# Nanobody substitutions against a Bacteroidota GIY-YIG nuclease family protein

Target sequence: MLSLSAFFFIGIVKYYLYILYSKSLNRYYVGHTKNLSDRLSKHLANHSGFTGKAKDWILVYSEDYPTKQDAYRRERQLKSWKSRLKIEDLIEH

Starting nanobody (VHH): QVQLVESGGGLVQAGGSLRLSCAASGSIDNYVRVGWYRQAPGKQRELVAAIYSEDYIKYADSVKGRFTLSRDNAKNTVYLQMNSLKPEDTAVYYCNVLQGGNYWGQGTQVTVSS

Computed backbone of the complex, before any changes:
């Protein structure tokens, strides 16, 4: 019989590819993280960088992955598109 | 994982109304997006309406002013009120939750006759 502790060890850690949108900037941002809620809070905090240019960022898309490397590879793929239209198509379809 | 159960589809005359419901069986905390897509025969599935965090709601241009998306967090349920229905709204409607990945219901048929 599996103990409750052994059950929790079987659990899967997830990493995320994510896309933010700012209505005020009309811009998207692509990143990866282990913790979506923590990352969104940091983007909304008063910090420098691209996402610091607005306070209305919302999370509009995510995908989960078993490893950080997979989430990062997906992020790089999306950034390599250099295409707002492809990002919008992914979000909408 | 999240399981989704749609209801409320059916046959309706043009100009009529339907309300679709989608009950989620799991926690919907931290949803990236919850809403509805549809797929008509021979067409690509398309977004109809979605609620994002911070109560941002996006509608497809073809349904603005006719459809209203709402949600009841206590019941983990999302509603799509569809008014002034047109034959062009005929499709299978899918509930969708985006939370790390996409979760889809089985779909509910909406048929709008002349």

The target is a GIY-YIG nuclease family protein from Bacteroidota, or possibly one domain of it. The site centres on the target strand I58 to D64, flanked by strand residue Y16, helical residues L36, S37, L40, D89, I91 and E92, and loop residue H93. Numbering is sequential along each chain and follows no antibody scheme.

In the starting design, binder V32 lies against target L59, V60 and Y61, while binder Y52, Y56 and L98 meet target V60, I58 and Y61, respectively. Binder R33 hydrogen-bonds to the backbone of target I91. Target E92 rests against binder Y37 and forms a salt bridge with binder K58.

All structures and outcomes here come from comparing computed models, and none is measured. Each mutant is made from and judged against the current lead, initially the starting design.

## E54D/G100T/N102G

E54D/G100T/N102G ranks worse. In the current lead, binder E54 (CDR2) and N102 (CDR3) make no stable contact, and G100 (CDR3) only grazes target Y16 and S62 to D64. The mutant cannot be placed reliably on the target. Removing one glycine and adding another may reshape CDR3, but no single substitution can be blamed.

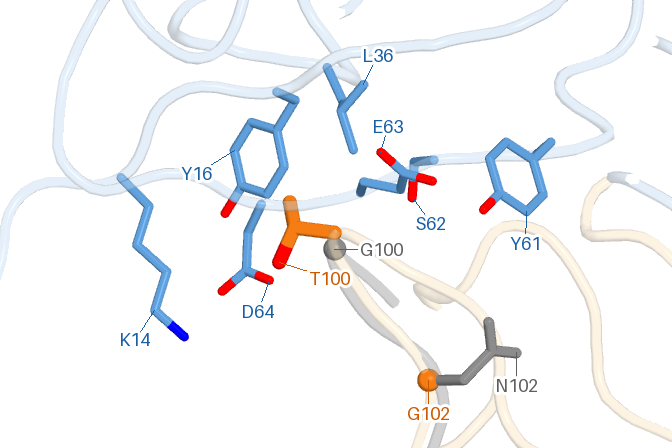
G100T/N102G laid onto the earlier pose near target Y16 and Y61 to D64, with old side chains gray, new ones orange and target residues blue. These views use one predicted model apiece and draw its polar contacts as dashes; a bond that most other predictions lack is treated as absent in the text.

## Y52R/G100S

Y52R/G100S is predicted to impair binding. In CDR2, a flexible, charged arginine replaces the ring covering target V60, while CDR3 loses a glycine. No dependable binding mode emerges. Arginine plausibly suits the nonpolar valine poorly, though the serine may also contribute.

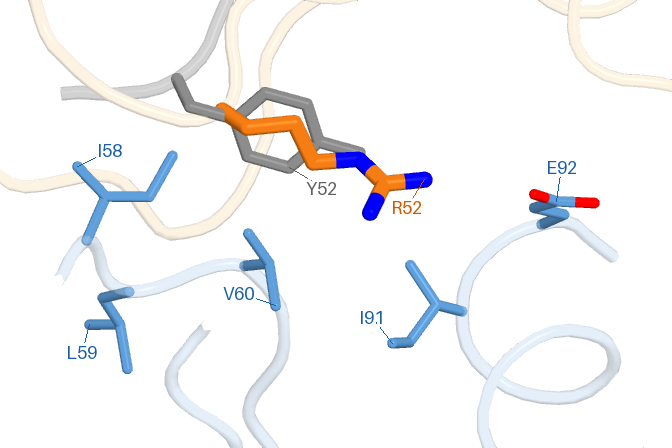
Y52R laid onto the earlier pose, with target I58 to V60, I91 and E92.

## V32S/S53I/G100Y

With V32S/S53I/G100Y, predicted binding is essentially unchanged. The smaller, polar S32 in CDR1 keeps target L59 but loses V60 and Y61. Binder I53 firms up a marginal CDR2 contact with target I58, and Y100 reaches target L36 and S37.

Binder R33 shifts its hydrogen bond from the backbone of target I91 to that of V60, and framework L47 gains packing and a backbone hydrogen bond with target E92. Gains and losses appear to cancel, and the substitutions are not kept.

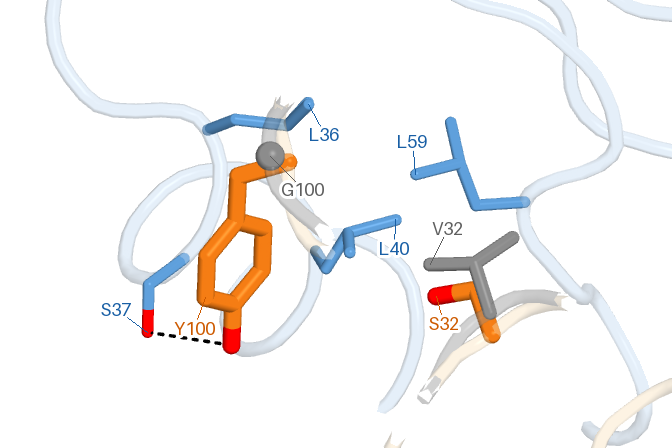
V32S/G100Y near target L36, S37, L40 and L59, with the old binder laid onto the new pose.

## Y52V

Y52V alone reduces predicted binding. Valine is hydrophobic but much shorter than the tyrosine that lies against target V60, and the mutant's placement is uncertain. This suggests that the position needs the reach or flat face of a ring.

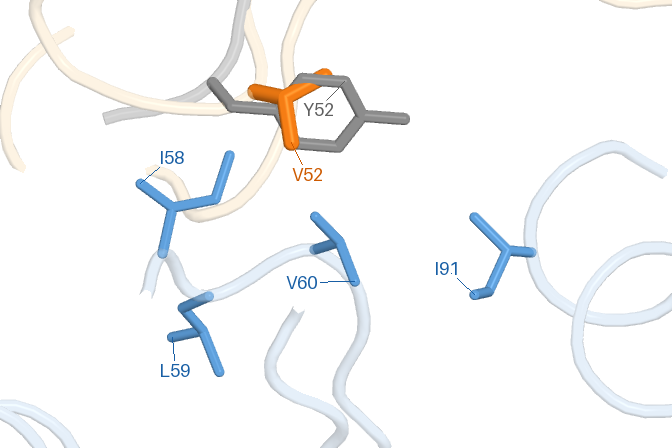
Y52V superposed on the earlier pose beside target I58 to V60 and I91.

## N102Y

The N102Y mutant ranks worse. Binder N102 has no lasting contact with the target, and the mutant yields no trustworthy complex, so contacts do not explain the result.

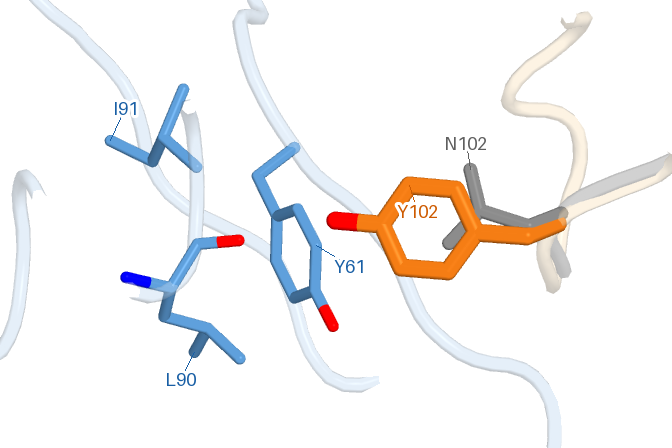
N102Y overlaid on the earlier pose, with target Y61, L90 and I91.

## K58M

K58M is predicted to impair binding. This CDR2 lysine pairs with target E92, whereas methionine offers similar length without the charge. The mutant has no well-defined position on the target, and the missing salt bridge is the likely cause.

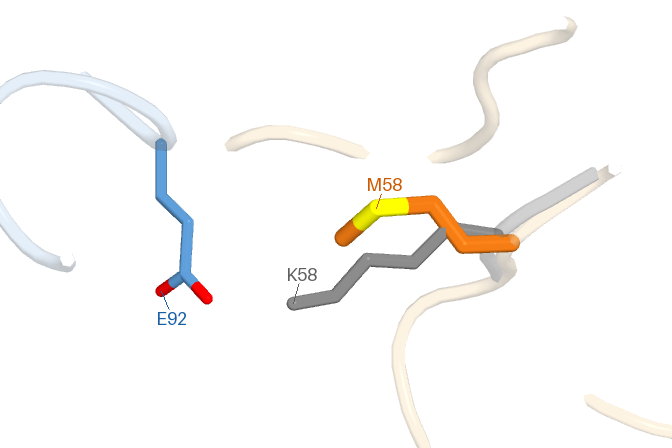
K58M laid onto the earlier pose next to target E92.

## Y52P/G100R

Predicted binding is reduced for Y52P/G100R. Proline removes the aromatic contact with target V60 and constrains the CDR2 backbone, while arginine adds bulk where binder G100 skims the target strand. Either could explain why no reliable complex is found.

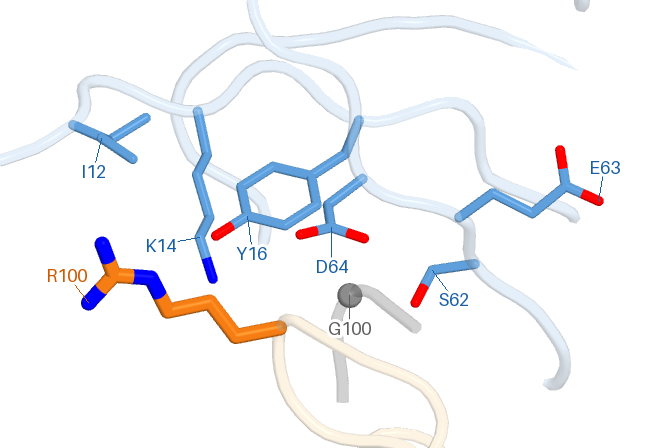
G100R overlaid on the earlier pose near target K14, Y16 and S62 to D64.

## L98W

L98W ranks worse than the current lead. Binder L98 in CDR3 sits against target Y61, but with tryptophan the arrangement of the two chains is uncertain. The large, rigid indole may not fit so close to the strand.

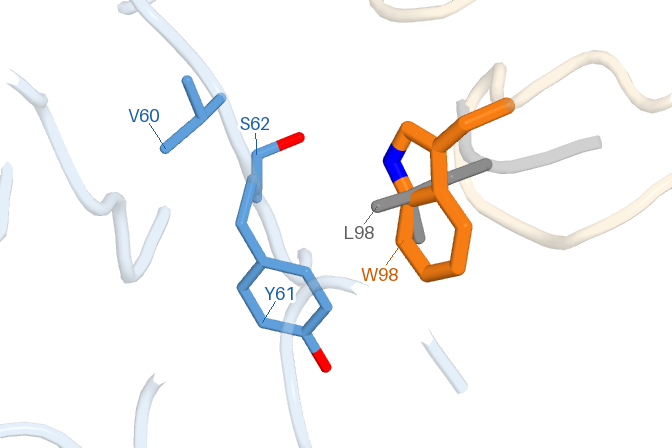
L98W with target V60, Y61 and S62.

## K58N

K58N reduces predicted binding. Short, neutral asparagine cannot reproduce the salt bridge to target E92, and the nanobody has no convincing placement. Since both a polar and a nonpolar replacement fare worse, the positive charge probably matters.

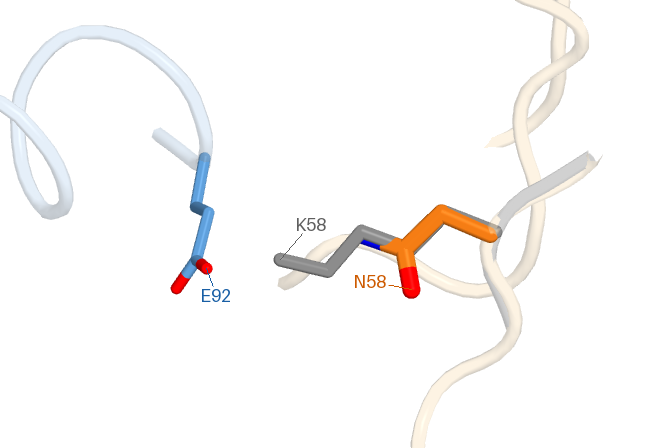
K58N superposed on the earlier pose beside target E92.

## Y103K

Y103K is predicted to impair binding. Binder Y103, at the end of CDR3, makes no consistent target contact, and the mutant cannot be positioned with certainty. Contacts offer no explanation, although the ring might support the loop's shape.

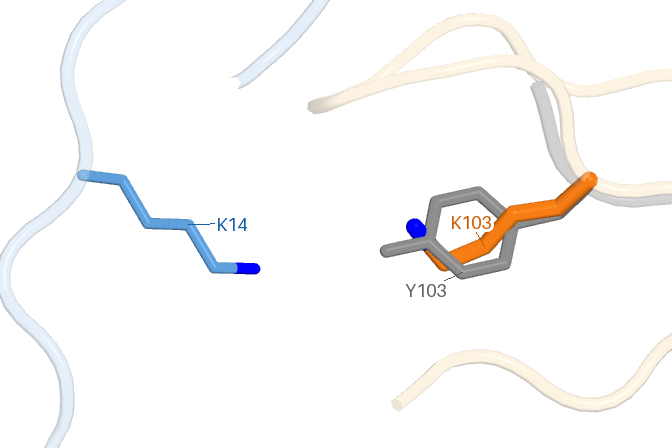
Y103K laid onto the earlier pose, with target K14.

## V32I/Y52R/S53P

The V32I/Y52R/S53P mutant ranks worse. It enlarges the side chain facing target L59 to Y61, replaces the ring on target V60 and puts proline near target I58, leaving no clear binding mode. Both mutants containing Y52R fare worse, which casts suspicion on arginine without isolating it.

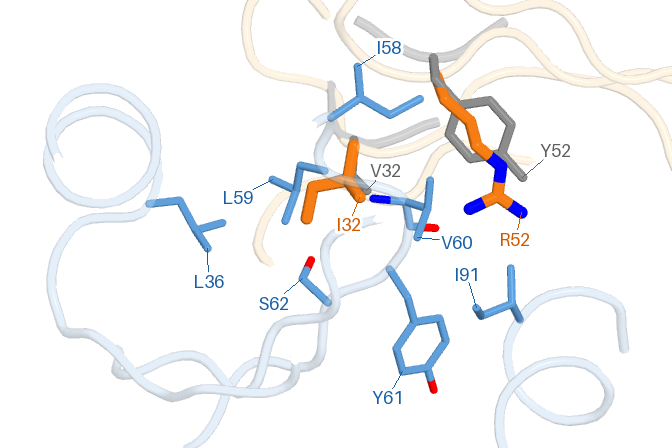
V32I/Y52R overlaid on the earlier pose, with target L36, I58 to S62 and I91.

## L98Q

L98Q is predicted to improve binding, and this mutant replaces the starting design as the current lead. Glutamine preserves leucine's contact with target Y61 and adds a hydrogen bond to the backbone of target S62. A slender side chain with a polar tip seems to suit this spot, where an aromatic ring adjoins accessible backbone, better than leucine or bulky tryptophan.

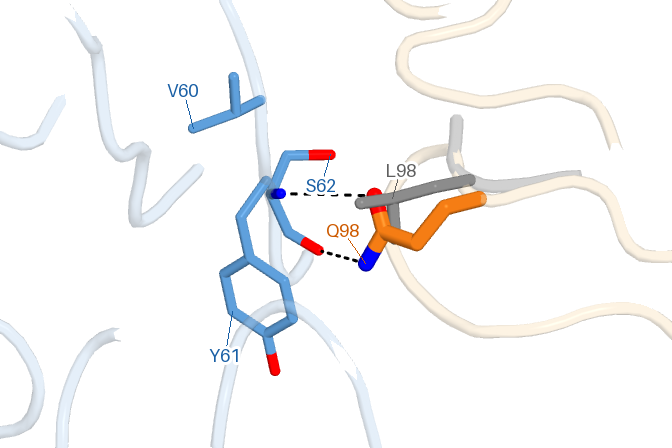
L98Q beside target V60, Y61 and S62.

## Q98L/Q99L/G101R

Q98L/Q99L/G101R ranks far worse. Reverting binder Q98 removes the amide that bonds to target S62, while Q99 and G101 only brush that residue in the current lead. The mutant's own contacts are too uncertain to read. The reversion probably accounts for part of the loss, and arginine may crowd CDR3 where glycine fits.

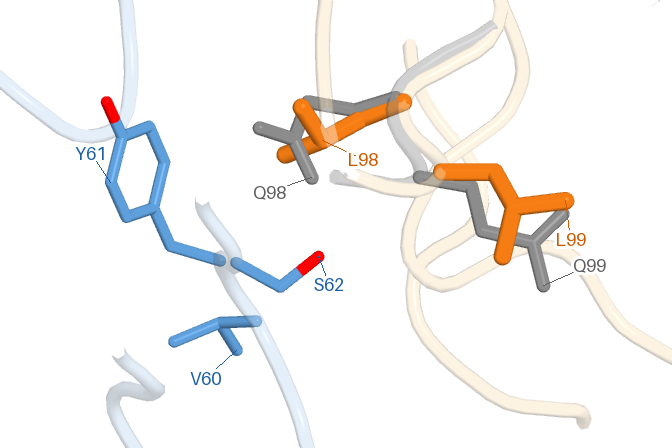
Q98L/Q99L laid onto the earlier pose near target V60 to S62.

## Y52F/Q99L

Predicted binding is improved with Y52F/Q99L, and both substitutions are carried forward. Binder F52 still covers target V60, so the tyrosine hydroxyl appears dispensable. Binder L99 remains peripheral, adding light touches with target L36 and D64 to that with S62, and framework L47 comes against target E92. These modest changes do not reveal which substitution helps, but Q99L is evidently tolerated in this setting.

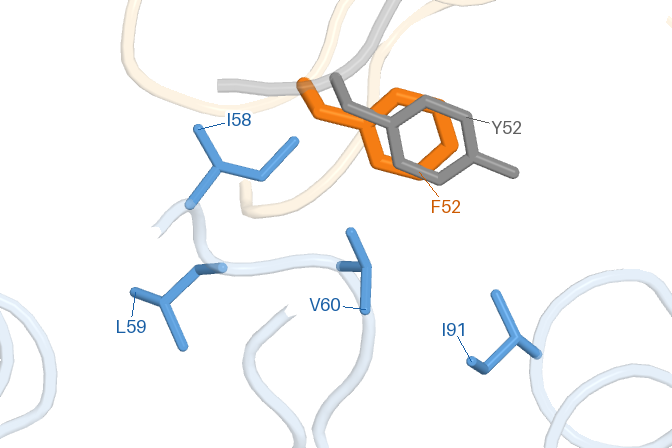
Y52F with target I58 to V60 and I91.

## F52E/E54D/Q98G

F52E/E54D/Q98G is predicted to impair binding severely. Glutamate puts a charge where the ring meets target V60, and aspartate shortens binder E54, which in the current lead rests on target I58. Glycine removes the side chain that engages target Y61 and S62. No credible complex results, plausibly because several contacts along the strand are disturbed together.

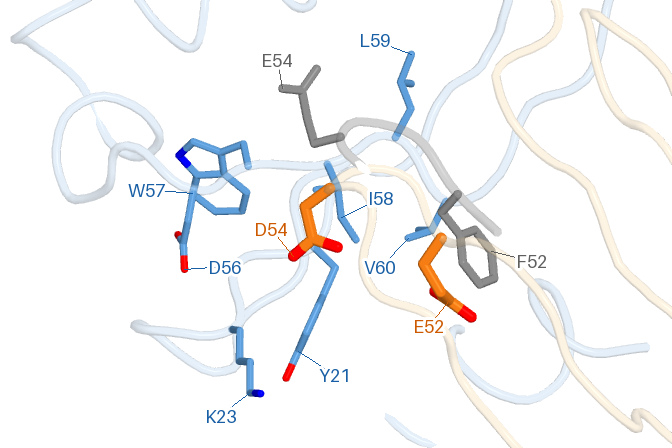
F52E/E54D superposed on the earlier pose, with target Y21, K23 and D56 to V60.

## Y31L/V32A/E54N

Y31L/V32A/E54N ranks far better and becomes the current lead. In CDR1, L31 settles against target L36 and S37, where Y31 has no stable contact, while A32 gives up valine's contacts with target L59 to Y61. Binder N54 stays against target I58, now without a charge.

Elsewhere, binder R33 gains a hydrogen bond to the backbone of target V60, F52 extends to target I58, and G100 pairs backbone to backbone with target S62. Binder L47 and Y56 lose their packing with target E92 and I58, respectively, and binder S53 loses a hydrogen bond to the backbone of target L59. A smaller residue 32 may let the nanobody reseat while leucine engages the helix, but the gain belongs to the three substitutions jointly.

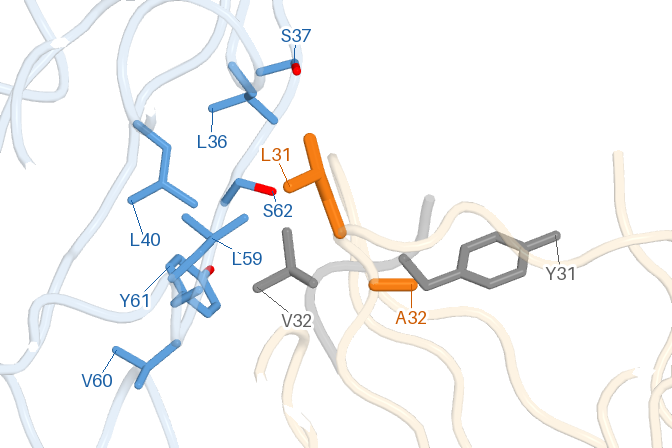
Y31L/V32A with target L36, S37, L40 and L59 to S62.

## R33I/F52L

With R33I/F52L, predicted binding is sharply reduced, and neither substitution is kept. Isoleucine's side chain cannot make the hydrogen bonds from binder R33 in CDR1 to the backbone of target V60 and I91. Leucine lacks the ring that spans target I58 and V60. The mutant's placement is unresolved, and either loss could be responsible.

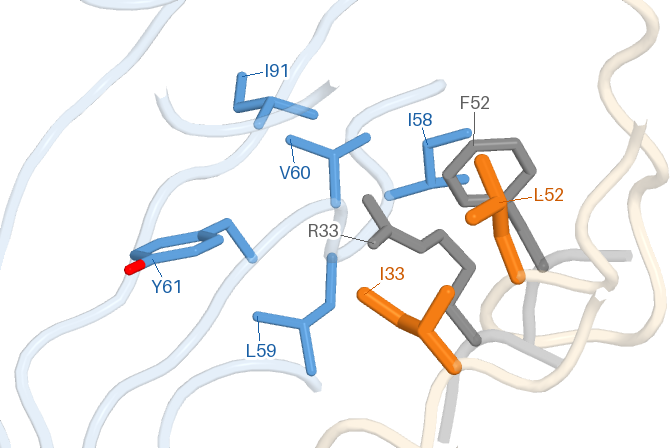
R33I/F52L beside target I58 to Y61 and I91.

## Y31L/V32A/Y52F/E54N/L98Q/Q99L

The best design overall carries Y31L/V32A/Y52F/E54N/L98Q/Q99L. It ranks far better than the starting design, and its interface is predicted with confidence.

Final sequence: QVQLVESGGGLVQAGGSLRLSCAASGSIDNLARVGWYRQAPGKQRELVAAIFSNDYIKYADSVKGRFTLSRDNAKNTVYLQMNSLKPEDTAVYYCNVQLGGNYWGQGTQVTVSS

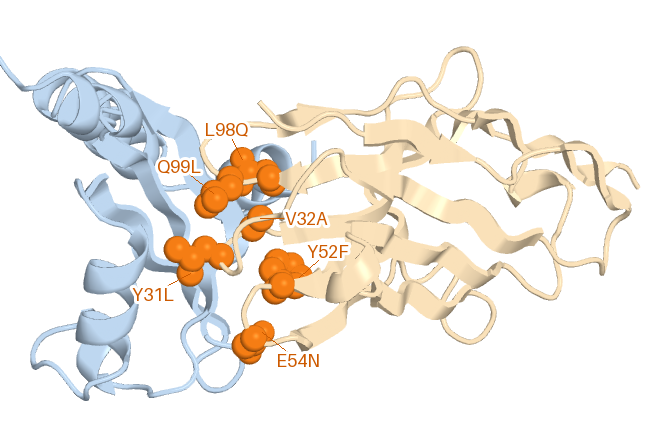
The whole final complex, with the target pale blue, the binder pale orange and side chains that differ from the start as orange spheres.

## What this target wants from a binder

The predictions favor a binder that covers the nonpolar side chains of the target strand and hydrogen-bonds to its backbone. At binder position 98 they prefer glutamine, which lies against target Y61 and bonds to S62. At 52 they prefer an aromatic ring over target I58 and V60, and at 58 a lysine paired with target E92. Single substitutions inform all three preferences.

Evidence from combined substitutions favors binder L31 against the target helix, together with a small A32 and a neutral N54, and supports keeping R33 to bridge the backbone of target V60 and I91. In the final model, binder G100 pairs with the backbone of target S62 and D64, and G101 with that of S62, a close approach that glycine probably eases. Framework Y37, Q44 and R45 complete the interface at target E92 and H93.

The predictions disfavor neutral replacements for binder K58, valine at 52 and tryptophan at 98. Every other nonaromatic residue tried at 52 also ranks worse, though always in combination. N102Y and Y103K are disfavored too, so a CDR3 residue without target contacts is not necessarily free to change.